# Designing a minibinder against a LysM domain-containing protein from Massilia

A tryptophan on a helix near the start of the target chain offers the largest side chain of this binding site, a surface of helices and loops dotted with both charges. The target is a LysM peptidoglycan-binding domain-containing protein from Massilia, and the binder is a helical minibinder of 71 residues. All structures and binding effects described here are computed, not measured.

Target sequence: MTDFEKWQQGLVLHSGKPHWQMYDCEVKAALGDYNRHLSGTPGYIAMDWMLIKAMLWTESGGENPQWKIKPLQIGVGTDAGMNAVLGDKEGGDLIMPPALRSSINTHTIRSNPAHNIRGGIGYLLMRMANFAHKSIREPNAPIEQTKVAPGESLERIAKRVHSTVEVMRELNPRANILHIGDVVRFQKAKVEKVITGWSPINLASIAKNYNGNGDARYLTKLEFAIGLVRKQQGAKCEQ

Starting binder: MAELIAQLNPEQRVQLAFLLNFFDNQSARARRRRREFADDDDDDDDDDADREIRQEQRAAIREFLEELLAQ

At the outset, the binder's second helix forms the interface, running from that tryptophan, target W7, past target E59 and Q73 to target D79, Y123 and R127. Each design makes one or more swaps in the template, meaning the best binder so far, and is compared with it.

## 1. F18K+R33M

Binder F18 rests among target residues including W7, L11, H14 and W20. Binder R33 forms a salt bridge with target D79 and hydrogen bonds with Y123 and the Y210 backbone.

The pair is predicted to bind far worse, and no reliable pose emerges. Lysine brings charge to a largely nonpolar patch, while methionine cannot replace arginine's polar bonds. Either could be responsible.

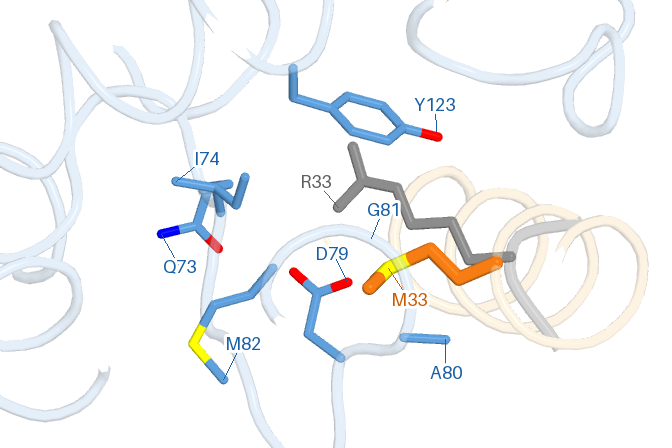
R33M, laid onto the earlier pose near target D79, A80 and Y123, with the old side chain gray, the new one orange and target residues blue. Only one of the repeated predictions is pictured each time, with dashes for its possible hydrogen bonds; some don't hold up in repeat predictions, and the text doesn't count them.

## 2. N21D+A60V

Binder N21 lies against target W7 and hydrogen bonds to K221 and the T58 backbone. Binder A60, on the third helix, has no lasting target contact.

The calculation favors this design, and it becomes the template. The pose shifts: binder V60 and L19 meet target P65, binder Q26 bonds to target Q73, and binder F18 moves from target W7 to K6. Binder D21 lands near target D3, a like charge. Valine's added nonpolar contact may supply the gain, but neither swap is tested alone.

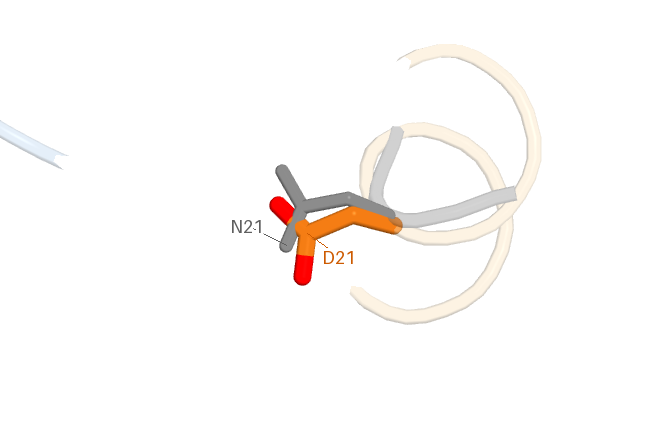
N21D, with the old binder laid onto the new pose and no target residue close enough to be drawn.

## 3. E36G

Binder E36 forms a salt bridge with target R127.

Glycine here is predicted to be very harmful, and the model cannot place the binder with confidence. The swap removes the charge pair and puts a flexible residue into a helix, so both attraction and helical shape probably suffer.

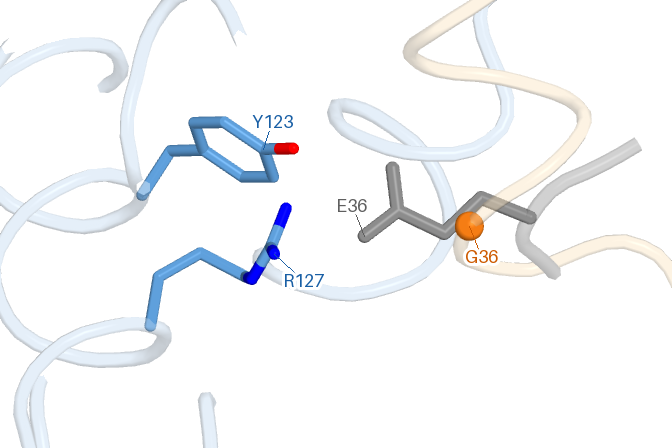
E36G beside target Y123 and R127.

## 4. R33K+F37L

Binder R33 pairs with target D79, leans on Y123 and bonds to the Y210 backbone. Binder F37 covers target A80, G81, A84, E90 and Y123.

Together these conservative swaps are strongly disfavored by the calculation, which finds no dependable pose. Lysine keeps the charge but lacks arginine's flat, branched bonding group, and leucine covers less surface than phenylalanine. Their shares of the loss cannot be separated.

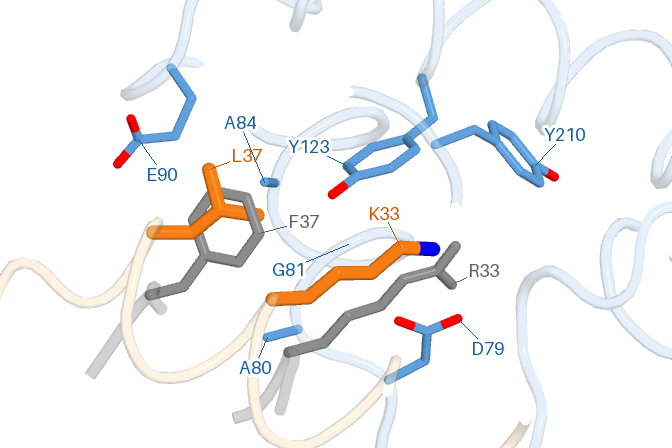
R33K+F37L among target D79, A80, A84, E90, Y123 and Y210.

## 5. R33F

This time binder R33, the link to target D79, Y123 and Y210, changes alone.

The design is predicted to bind much worse, again without a settled pose. A phenyl ring could lie against tyrosine, but it offers neither positive charge nor hydrogen bond donors. Arginine's polar bonds therefore seem important, which fits the earlier methionine and lysine designs too.

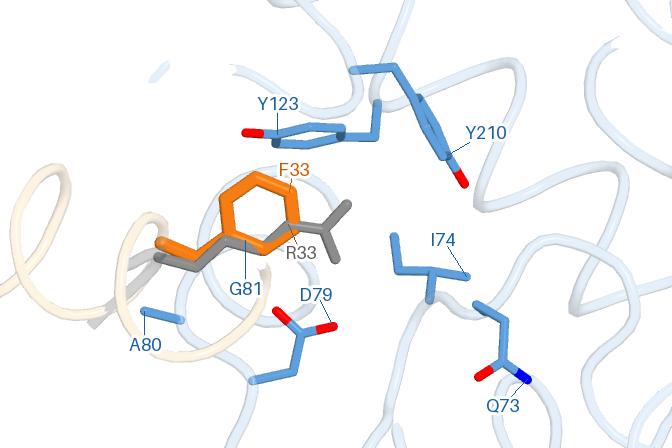
R33F near target D79, Y123 and Y210.

## 6. F22W

Binder F22 sits against target loop residues N64, Q66 and Q73.

The calculation disfavors tryptophan. It still touches target Q66 and Q73 but leaves N64, and new contacts farther along the helix, including a bond from binder R33 to target Y123, do not compensate. The larger ring may fit awkwardly between the helix and these loops.

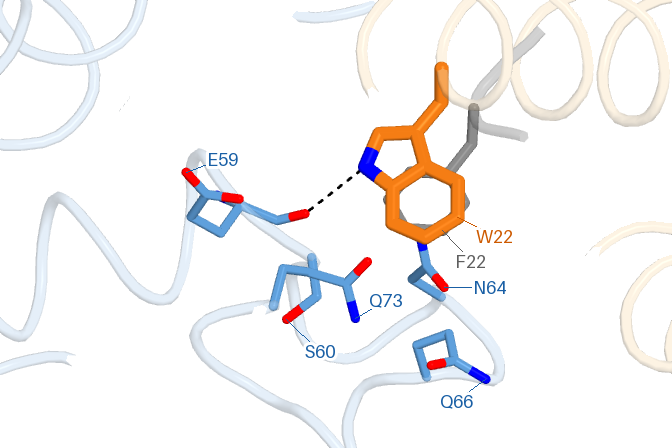
F22W near target E59, S60, N64, Q66 and Q73.

## 7. E52A

Binder E52, on the third helix, touches target G77.

Alanine is predicted to be harmless but brings no gain, so the template keeps E52. The contact disappears, suggesting that a glutamate merely resting against glycine contributes little.

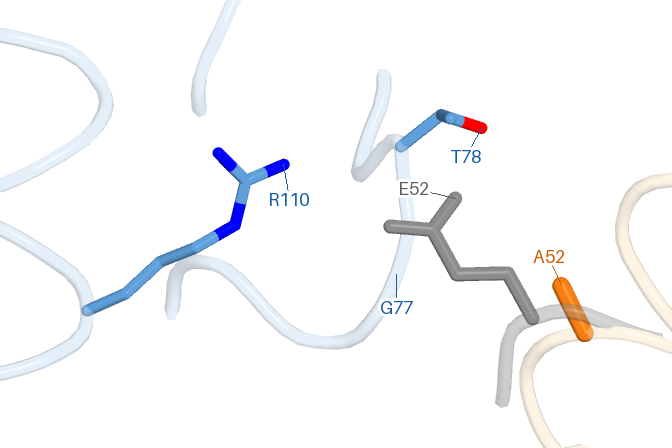
E52A near target G77, T78 and R110.

## 8. L19Y

Binder L19 makes a nonpolar contact with target P65.

With tyrosine, the binder is predicted to bind worse. Y19 trades that contact for target N64 and a hydrogen bond to the target's E63 backbone. Binder D21 gains a salt bridge with target K221 but also nears the like-charged D215. The new bonds may not repay the cost of accommodating a larger, more polar side chain.

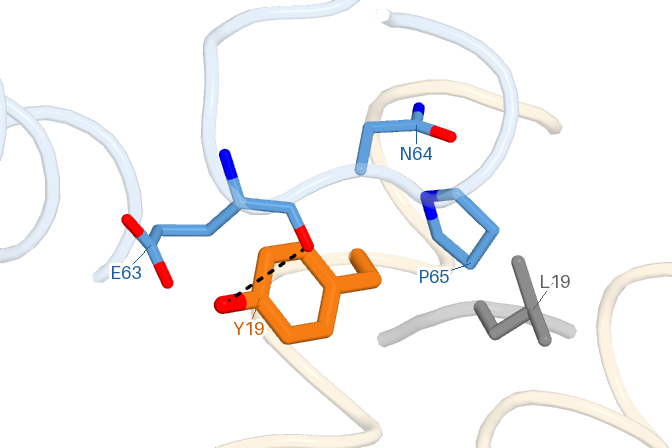
L19Y beside target E63, N64 and P65.

## 9. E36W+F64G

Binder E36 pairs with target R127, and binder F64 lies against target P65.

The combination is predicted to be severely harmful, leaving the binder's placement uncertain. As with E36G, the salt bridge is forfeited. Glycine also strips a large nonpolar side chain from the third helix and may loosen the fold, so the loss cannot be assigned to one position.

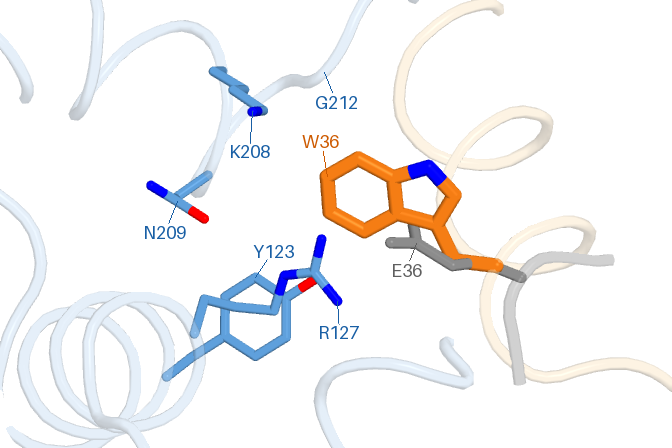
E36W near target Y123, R127, K208, N209 and G212.

## 10. F22W+D48E

Binder F22 contacts target N64, Q66 and Q73, while binder D48 has no persistent partner on the target.

This design is disfavored by the calculation. W22 keeps those neighbors and adds a hydrogen bond to the target's E59 backbone, E48 still makes no steady contact, and binder I53 loses target V76. Since F22W is also disfavored alone, the bulky ring is the likelier cause.

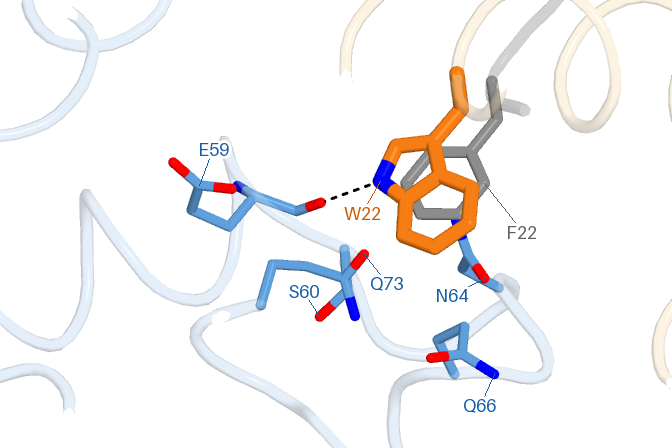
F22W near target E59, S60, N64, Q66 and Q73.

## 11. R29M

Binder R29 forms a salt bridge with target E59.

Predicted binding is essentially unchanged, and the template retains arginine. M29 only grazes target Q73, N211 and G214, while binder F18 regains target W7 and binder R32 reaches target N213. Either the salt bridge is worth little in this template or those gains offset its loss.

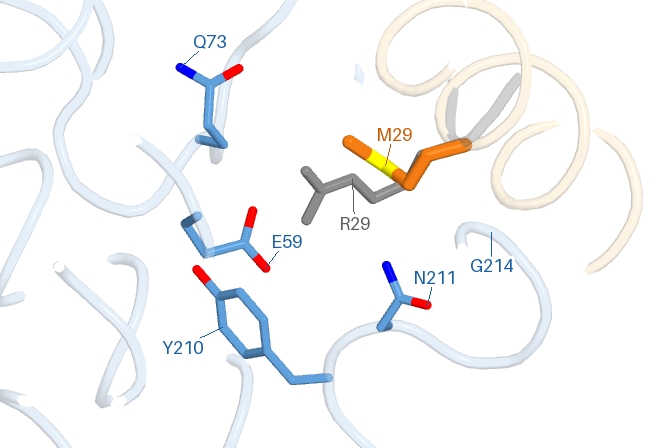
R29M near target E59, Q73, Y210, N211 and G214.

## 12. F22I

The swap again replaces binder F22, whose ring lies along target N64, Q66 and Q73.

Isoleucine is predicted to bind far better, and this design becomes the template. I22 nestles against target E59 and S60 instead. Binder F18 returns to target W7, binder D21 forms a salt bridge with target K221, and binder N25 bonds to target N211, although binder L19 leaves target P65. A compact, branched side chain probably lets the helix seat better, consistent with tryptophan being disfavored here.

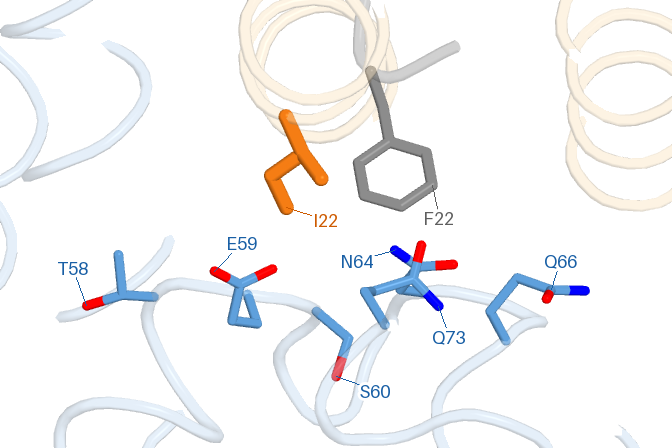
F22I near target T58, E59, S60, N64, Q66 and Q73.

## 13. E11Q

Binder E11, early in the second helix, has no regular contact with the target.

Removing its charge is strongly disfavored by the calculation. Q11 makes no steady contact either, but far away binder R29 loses a hydrogen bond to target N211 and binder F37 loses touch with target R127. The contacts do not explain why this swap has such a large effect.

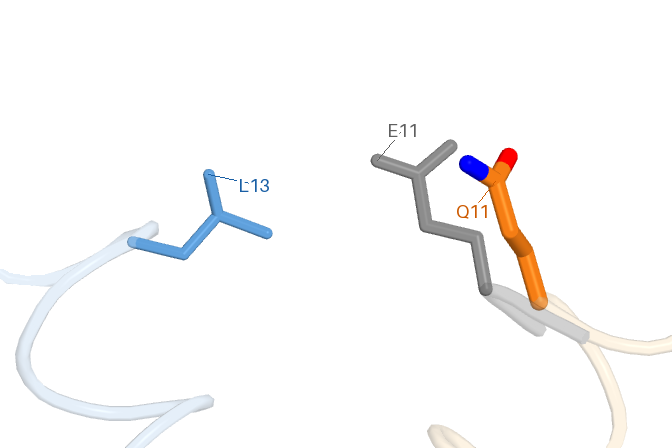
E11Q near target L13.

## 14. I53E

Binder I53, on the third helix, rests against target V76.

The glutamate version is predicted to bind far worse. E53 finds no lasting partner, binder V60 loses target P65 and Q66, and binder R29 loses its bond to target N211. A charge is a poor match for valine, and losing this nonpolar contact may let the third helix drift.

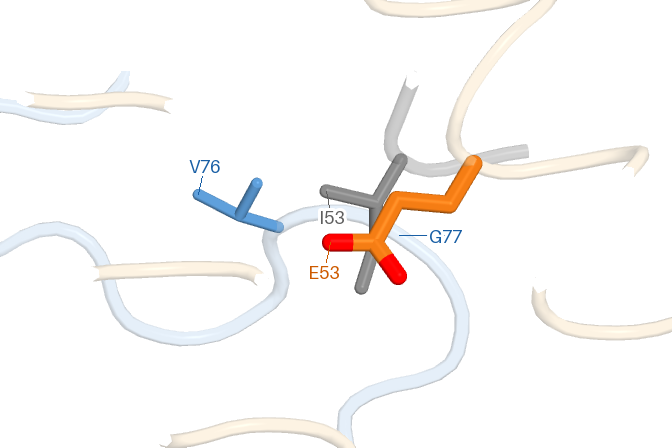
I53E beside target V76 and G77.

## 15. E56K

Binder E56 forms a salt bridge with target K70, touches V76 and hydrogen bonds to the G77 backbone.

Reversing the charge is predicted to be highly harmful. K56 holds none of these contacts, and the links from binder V60 to target Q66 and binder R29 to target N211 also go. Lysine is likely repelled by target K70, and it cannot accept a hydrogen bond as glutamate does.

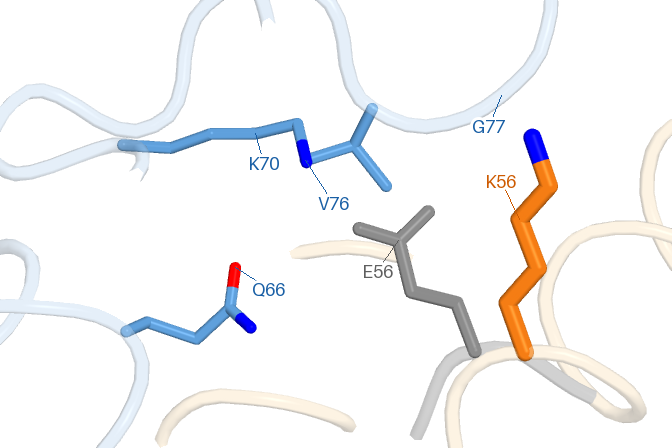
E56K near target Q66, K70, V76 and G77.

## 16. Q15N

Binder Q15 hydrogen bonds to target H14.

The calculation heavily disfavors the shorter amide. N15 keeps the bond and also presses against H14, yet binder N25, R29 and R32 all lose their hydrogen bonds to target N211. Reaching the histidine with a shorter side chain may pull the helix out of position farther along.

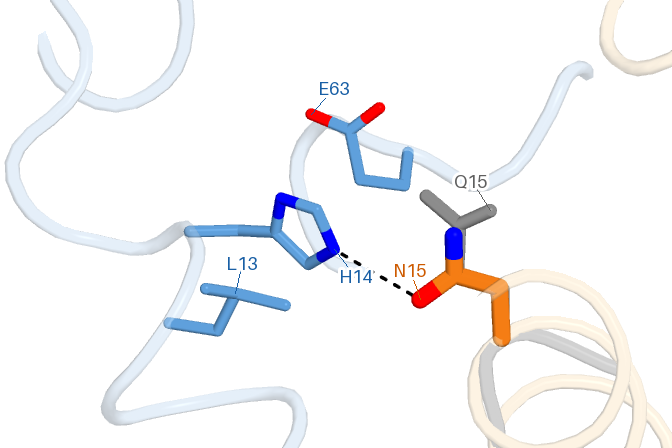
Q15N near target L13, H14 and E63.

## 17. I22W+S27A

Binder I22 lies against target E59 and S60, and binder S27 has no stable target contact.

The pair is predicted to bind worse. W22 reaches target Q66 and Q73 and bonds to Q73 and the E59 backbone, while A27 stays out of contact. Binder N25 loses its bond to target N211, and binder Q26 leaves target V76. The earlier tryptophan designs point to bulk at position 22, though S27A is not tested alone.

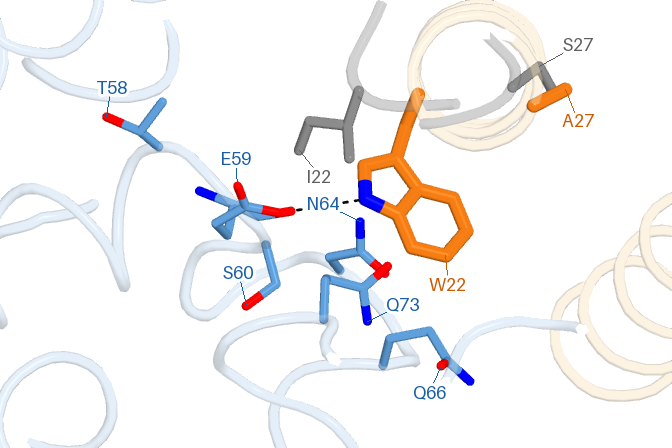
I22W+S27A near target T58, E59, S60, N64, Q66 and Q73.

## What this target wants from a binder

The best binder is design 12, which carries N21D+F22I+A60V. It has a confidently modelled interface and is predicted to bind far better than the starting binder.

Final binder: MAELIAQLNPEQRVQLAFLLDIFDNQSARARRRRREFADDDDDDDDDDADREIRQEQRAVIREFLEELLAQ

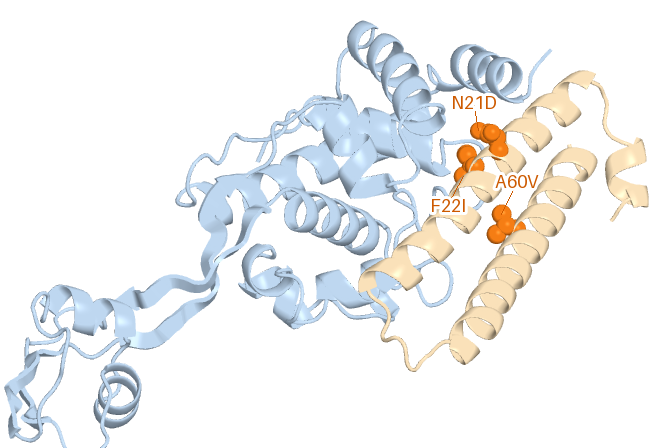
The whole final complex, with the target pale blue, the binder pale orange and side chains that differ from the start as orange spheres.

On the binder's second helix, the predictions favor arginine at 33 for target D79, Y123 and Y210, an acid at 36 for target R127, and glutamine over asparagine at 15 for target H14. Position 22 suits compact, nonpolar isoleucine against target E59 and S60. Binder F18 covers target W7, binder F37 covers the patch around target A80 and A84, and binder D21 pairs with target R217 and K221, although none of these is changed alone. Bonds from binder N25, R29 and R32 to target N211 accompany the best pose.

On the third helix, the predictions favor a nonpolar residue at 53 against target V76 and an acid at 56 facing target K70. Binder V60 and F64 lie against target P65, with support only from paired swaps. Binder positions 52 and 29 tolerate alanine and methionine, respectively, in the earlier template.

The calculations argue against tryptophan at binder position 22, tyrosine at 19, glycine at 36, an acid at 53 and a positive charge at 56. They also favor keeping binder E11, despite its lack of steady contact. An extra local hydrogen bond is not enough: the favored side chains appear to be those that suit their neighbors while keeping both helices seated.